A minibinder for a pyridoxamine 5'-phosphate oxidase family protein from Amnibacterium sp.

Target sequence: MTMTTTTDHVEHLDEAECWHRLLGAQVGRLAFDGRHAVSIVPLNYVVRGHSLLFRTVSDADLLTPQRRPVAFEIDGWSSRTAWSVVAQGDLNPDPDPDVLAREAEIGLAPWAPDDRGPRSTVVELVVRTVSGRSFPRHPRSDVPWYW

Starting binder, 72 residues: MRIIVKDEDGEVVATLEGESILEDYARVYQEYKEAERPYYVTLYSDRGKVLILEVPGSAFSPETLAFILARY

Co-folded model of the target and the binder:
């Protein structure tokens, strides 16, 4: 009478799992309050401690002298699961001098090809919190986000 | 891929590379975990670029390394 079914469910990723995902990806999307609207830009990144480092050349909105809150998102999927992680924290445009001294070794690549100028800068997101979700691809998992 | 392992004093205590990098790292990870000693990991790509910079080893499990290797 009572049928046992496998139900779709969302699992919340703990902090360790969120960092596992962040350590394993190389590109994400930074959301910040731009001059005229909320902006989202794709960026390559490197994890350092509990910070994310990325290089940018030309977006003055990212290079303000004051820390400001931002969000950084990554996601992915396999045949069985899909997941996302959001890191929230503050942008710090003046990274640790040791990072600047090792800039060439760090090798942060710009996401877009037009960001290859000689004057690029490293920006740090000091992460306050991470959160994430994982969910199975069953039965509707084939459809919702690729369009 | 290449891993540089530094101890709490900043001294390089291991440089790991080659086909056994995952197994070798798992040994380092377990050794320091059992000893309750901190260490720090820097991961370089095959092209010599930093992918992970001086991250605490307790936060960088062999499972995380395997995940990265599978994507590269």
């Amino acid at each position: 009478m009572t049928m046992t079914t496998t139900t779709d469910h969302v699992e919340h990723l703990d902090e360790a799992e969120c960092w596992h995902r962040l350590l394993g990806a190389q590109v994400g999307r930074l959301a910040f309050d731009g001059r005229h609207a909320v902006s989202i830009v794709p960026l390559n990144y490197v994890v350092r401690g509990h910070s994310l480092l990325f290089r940018t050349v030309s977006d003055a909105d990212l290079l303000t002298p004051q820390r400001r809150p931002v969000a950084f998102e990554i996601d992915g999927w396999s045949s069985r699961t899909a997941w996302s992680v959001v890191a929230q924290g503050d942008l710090n445009p003046d990274p640790d001098p040791d990072v600047l001294a090792r800039e060439a070794e760090i090798g942060l690549a710009p996401w877009a090809p037009d960001d290859r100028g000689p004057r690029s800068t490293v920006v740090e997101l000091v992460v306050r919190t991470v959160s994430g979700r994982s969910f199975p691809r069953h039965p509707r998992s084939d459809v919702p986000w690729y369009w | 891929m290449r891993i540089i392992v530094k101890d709490e004093d900043g001294e390089v205590v291991a440089t790991l590379e080659g086909e056994s990098i995952l197994e070798d790292y798992a040994r380092v990870y377990q050794e320091y975990k059992e000893a309750e000693r901190p260490y720090y990991v820097t991961l370089y790509s095959d092209r010599g670029k930093v992918l992970i910079l001086e991250v605490p080893g307790s936060a960088f499990s062999p499972e995380t390394l395997a995940f990265i290797l599978a994507r590269y």

The site on the target comprised a helical face from E15 to G24 with nearby Q26, a strand and loop from V46 to H50, and a helix end and loop from R102 to G107. The binder met it chiefly with its fourth strand and second helix. Every structure and binding outcome here was computed, and none was measured. Each variant was made from the best design so far, the incumbent, and compared with it.

1. Our model estimated that V50→I, in the binder's fourth strand, greatly boosted binding. Valine had rested against target E105 and shared a backbone hydrogen bond with it. Isoleucine kept these contacts and added a backbone bond to target G107. Its larger, still β-branched side chain probably seated the strand more snugly. The variant became the incumbent.

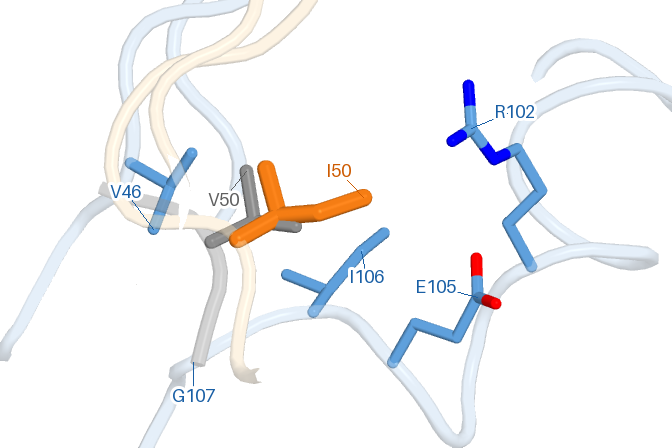
V50→I beside target E105, I106 and G107, with the old side chain gray, the new one orange and target residues blue. These views use one predicted model apiece and draw its polar contacts as dashes; some don't hold up in repeat predictions, and the text doesn't count them.

2. G48→K, in the same strand, gave a much worse predicted binder. Glycine had only grazed target E105, and with lysine no reliable complex emerged. The binder's fold may have needed glycine's backbone freedom, though the contacts did not establish a cause. Glycine stayed.

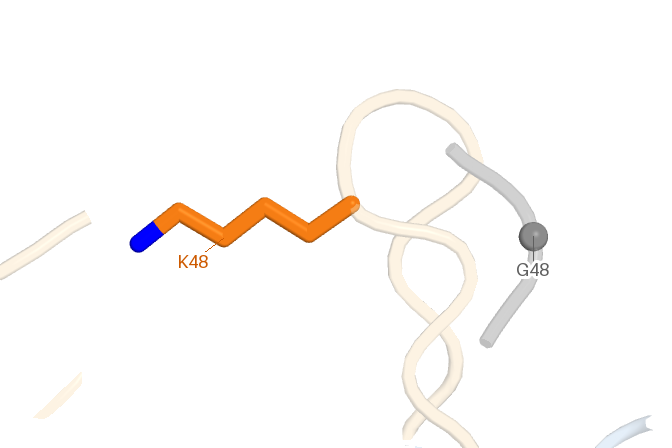
G48→K overlaid on the earlier pose, with no target residue near enough to draw.

3. As a result of L53→F, E54→T and V55→A, all in the fourth strand, much predicted affinity was lost. Binder L53 had made backbone hydrogen bonds with target V47 and G49 and leaned on R48. Binder E54 had formed a salt bridge with target R102, and binder V55 had nestled against target L23 and V47. The variant had no dependable pose and was dropped. Added bulk, lost charge or reduced nonpolar contact could each have contributed.

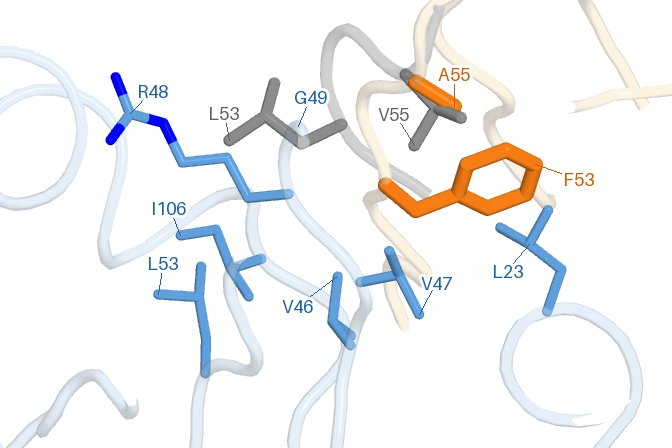
L53→F and V55→A overlaid on the earlier pose, near target L23 and V46 to G49.

4. Predicted affinity went up with E63→R, in the binder's second helix. Glutamate had made no lasting contact. Arginine formed a salt bridge with target E17 and both lay against and hydrogen-bonded to target H20, while binder I68 and Y72 gained packing on target L23 and Q26, respectively. A long cation able to reach E17 apparently outweighed the nearby like charge of target R21. This became the incumbent.

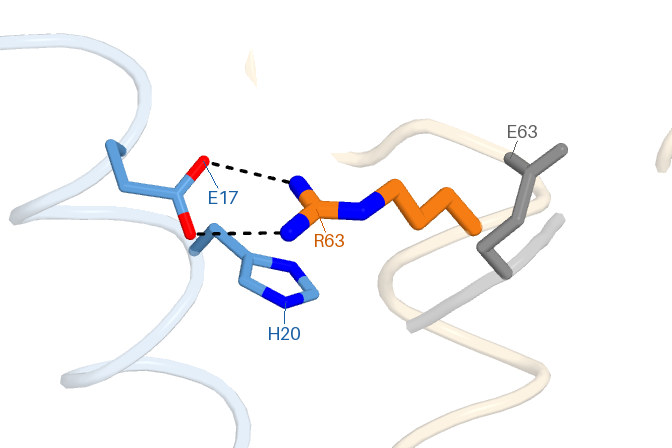
E63→R beside target E17 and H20.

5. R63→S, at the same helical position, was expected to weaken binding. Serine lost the salt bridge to target E17 and merely brushed H20. It escaped the like charge of target R21, but seemed to lack the reach and charge that made arginine useful. Arginine was retained.

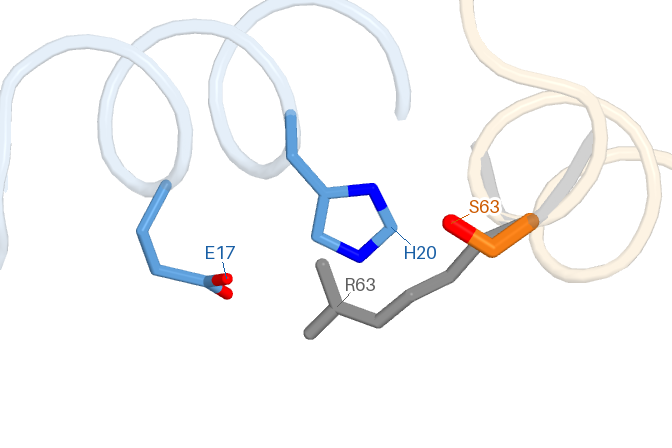
R63→S beside target E17 and H20.

6. The P56→Y variant, altered at the end of the fourth strand, was modelled as associating far less readily than the incumbent. Proline had lain lightly against target G49 and H50, whereas tyrosine left the binding mode unresolved. A large ring may have crowded that loop, or proline's rigidity may have been missed. Proline stayed.

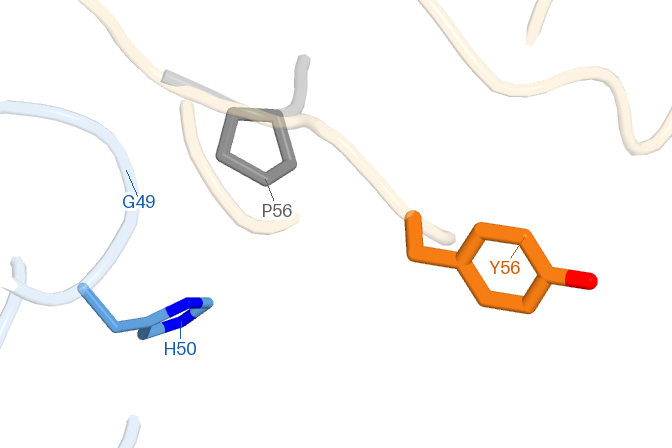
P56→Y overlaid on the earlier pose, near target G49 and H50.

7. Our model estimated that L53→Y and E54→I in the fourth strand, with R71→F in the second helix, sharply diminished binding. The changes replaced the leucine resting on target R48, the glutamate paired with target R102 and an arginine skimming target G24. No credible complex formed, and the variant was discarded. An aromatic ring at binder position 53 again accompanied a loss, but no single change could be blamed.

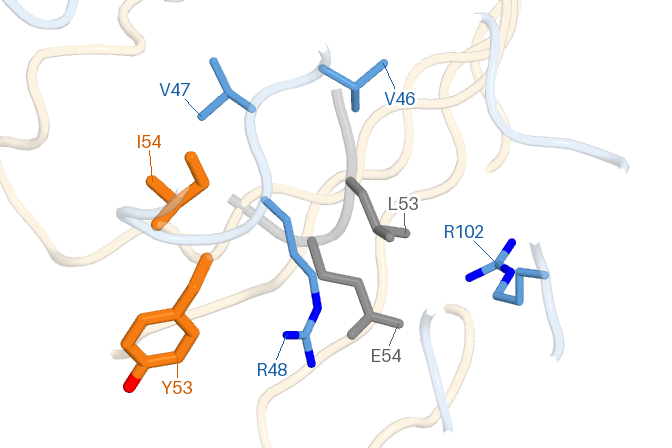
L53→Y and E54→I overlaid on the earlier pose, near target V46, V47, R48 and R102.

8. L53→H, made alone, gave a much worse predicted binder. Histidine preserved the backbone bonds to target V47 and G49 and the packing on R48, even adding a hydrogen bond to R48. Elsewhere, binder E54 lost its salt bridge to target R102 and binder I68 left target L23, although binder K6 moved away from the like charge of R102. These shifts hardly explained so large a loss. The position perhaps suited an aliphatic side chain better than a ring, and leucine stayed.

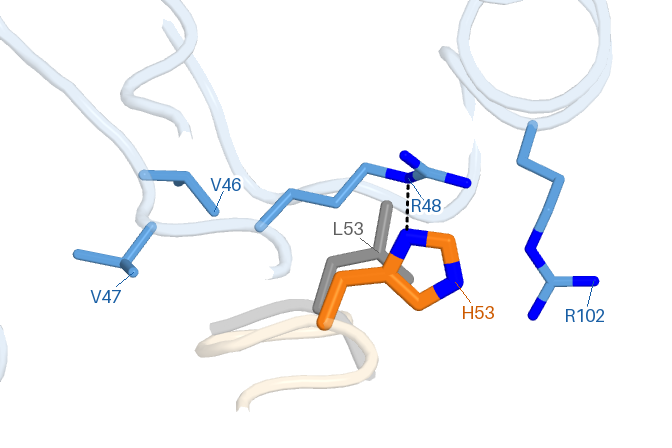
L53→H beside target V46, V47, R48 and R102.

9. As a result of the loop changes D9→S and A59→R, together with E54→D in the fourth strand, predicted affinity was gained. Binder position 9 had no persistent contact either way. The shorter D54 gave up the salt bridge to target R102 and only grazed target G49. Alanine 59 had scarcely reached target L23, but arginine formed a salt bridge with target E15, lay against W19 and hydrogen-bonded to H50. Binder R63 lost its hydrogen bond to target H20. The new arginine was a plausible source of the gain, but was never tested alone. All three changes entered the incumbent.

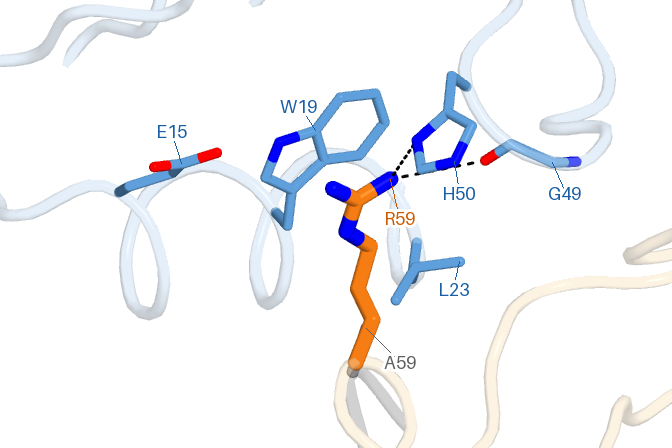
A59→R beside target E15, W19, L23, G49 and H50.

10. Predicted affinity stayed about the same with R37→K, in a binder loop. Neither side chain engaged the target consistently, so exchanging one cation for another presumably mattered little. The incumbent stood.

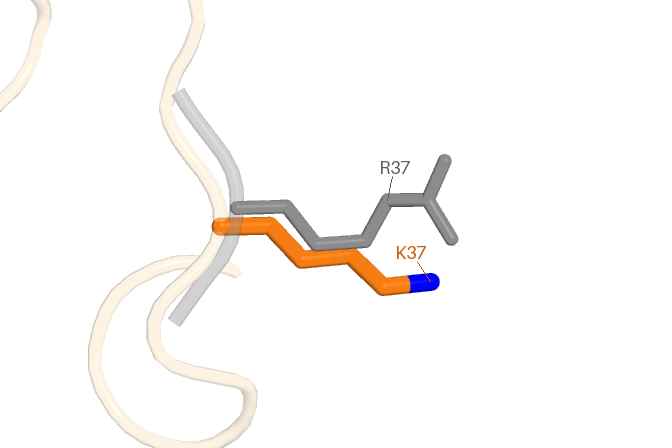
R37→K, with no target residue near enough to draw.

11. I50→P, in the fourth strand, was expected to weaken binding severely. Isoleucine had made backbone hydrogen bonds with target E105 and G107, and with proline no trustworthy pose remained. Proline lacks an amide hydrogen and distorts strands, which probably disrupted that pairing. Isoleucine stayed.

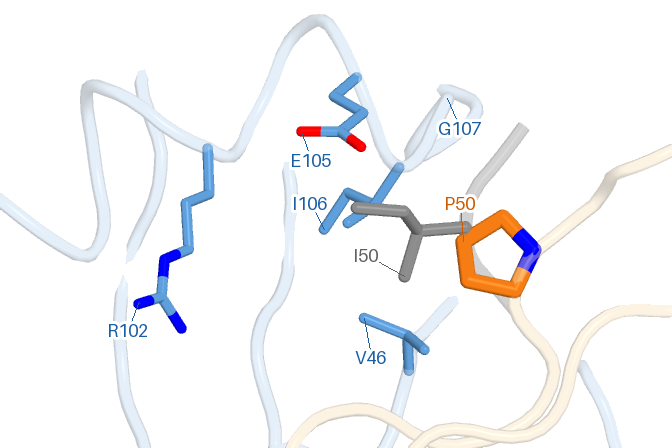
I50→P near target V46, R102, E105, I106 and G107.

12. The I50→T variant was modelled as associating less readily than the incumbent. Threonine lost the backbone bonds and made only glancing contact with target V46, E105 and I106. Binder Y44 lost its hydrogen bond to target R102, and binder K49 let go of target A104 and G107. Binder L53, D54 and R63 gained contacts with target I106, R102 and H20, respectively, without making up the deficit. β-Branching was apparently insufficient in a smaller, polar residue, and the change was not kept.

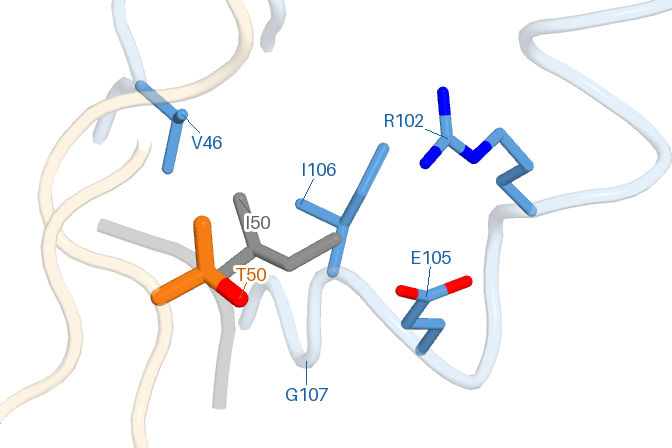
I50→T near target V46, R102, E105, I106 and G107.

13. Our model estimated that L51→V, in the fourth strand, did not appreciably change binding. Both residues sat at the fringe of target V46 and V47, where the exact nonpolar shape seemed to matter little. Leucine was retained.

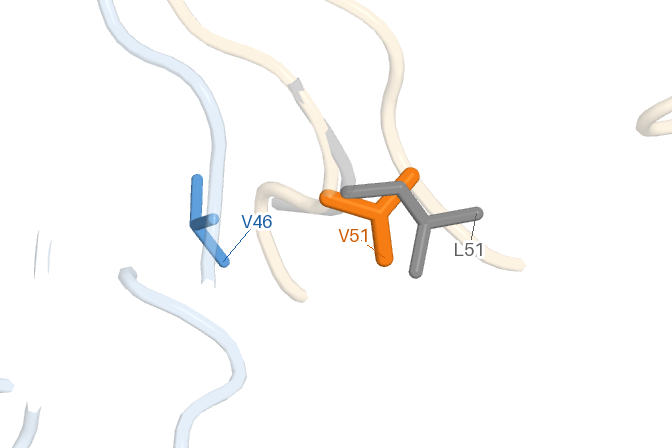
L51→V beside target V46.

14. F67→N, in the second helix, gave essentially no change in predicted binding. Phenylalanine had covered target H20 and G24, while asparagine rested on H20 alone. The ring's extra contact appeared dispensable, but the incumbent was kept.

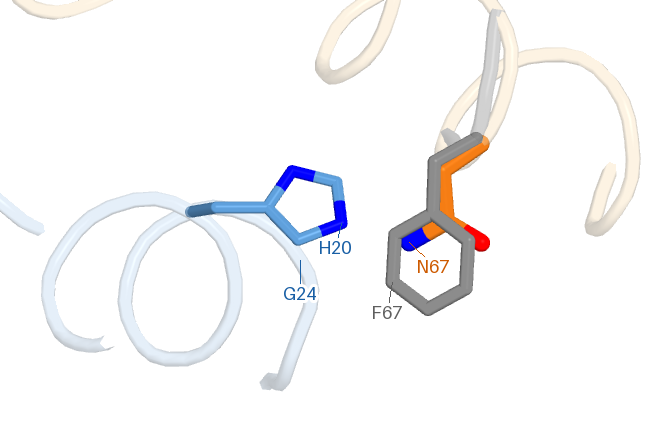
F67→N beside target H20 and G24.

15. As a result of I50→L in the fourth strand, R63→K in the second helix and Y72→F at the binder's C-terminus, much predicted affinity was lost. Leucine packed against target V46 and E105 but lacked the backbone bonds. Lysine stayed on target H20 without bridging to E17, and phenylalanine touched target Q26 with no hydroxyl to bond to it. Binder K49 lost its hydrogen bond to target A104. Binder R59 lost its salt bridge to target E15 while settling against L23 and H50, and binder Y44 gained a hydrogen bond to target E105. These conservative changes together removed key polar contacts, though their individual costs were unknown. None was kept.

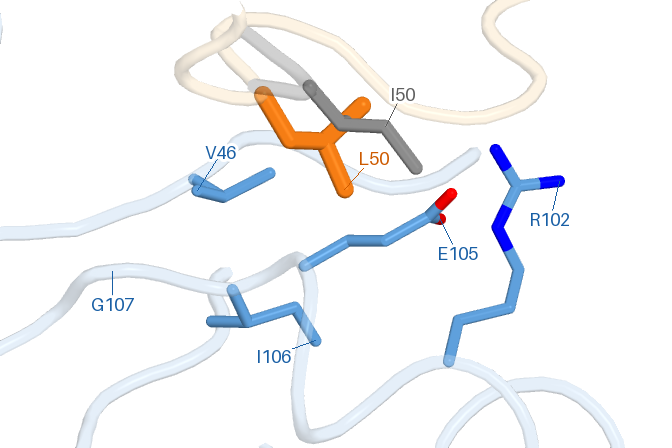
I50→L near target V46, R102, E105, I106 and G107.

16. Predicted affinity fell steeply with I50→Q. The backbone pairing with target E105 and G107 gave way to an uncertain pose. A flexible, polar side chain probably could not brace the strand as isoleucine had, and the incumbent stood.

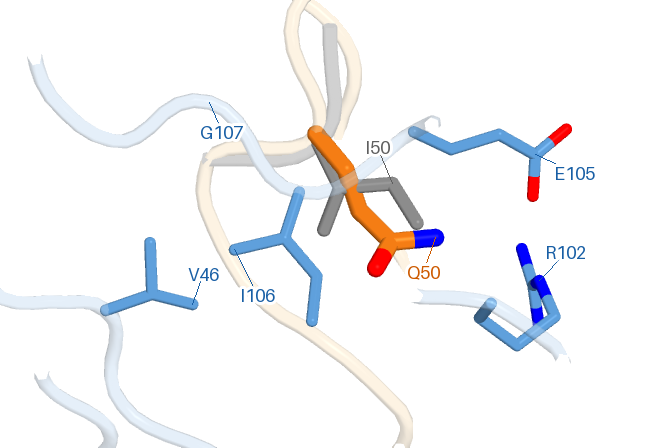
I50→Q overlaid on the earlier pose, near target V46, R102, E105, I106 and G107.

The best design was variant 9, carrying D9→S, V50→I, E54→D, A59→R and E63→R. Its interface was modelled with confidence, and it was predicted to bind far better than the starting design.

Final sequence: MRIIVKDESGEVVATLEGESILEDYARVYQEYKEAERPYYVTLYSDRGKILILDVPGSRFSPRTLAFILARY

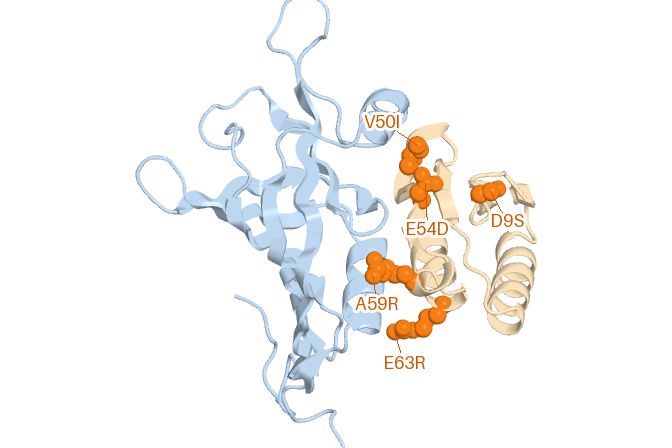
The final complex, with the target pale blue, the binder pale orange and side chains that differ from the start as orange spheres.

The predictions favored a binder whose fourth strand paired backbone to backbone with the target, through position 50 to target E105 and G107 and through position 53 to target V47 and G49. Position 50 did best with bulky, nonpolar, β-branched isoleucine, and position 53 with leucine. Binder I52, V55 and T64 covered target L23, while binder Y44, K49, R71 and Y72 supplied hydrogen bonds around the site.

The predictions also favored arginine at binder position 63, reaching target E17, and, less certainly, at 59, reaching target E15 and W19. Binder positions 37, 51 and 67 tolerated the changes tried. The choices to avoid were proline or polar residues at binder position 50, histidine and possibly other rings at 53, serine or glutamate at 63, and large replacements for binder G48 and P56.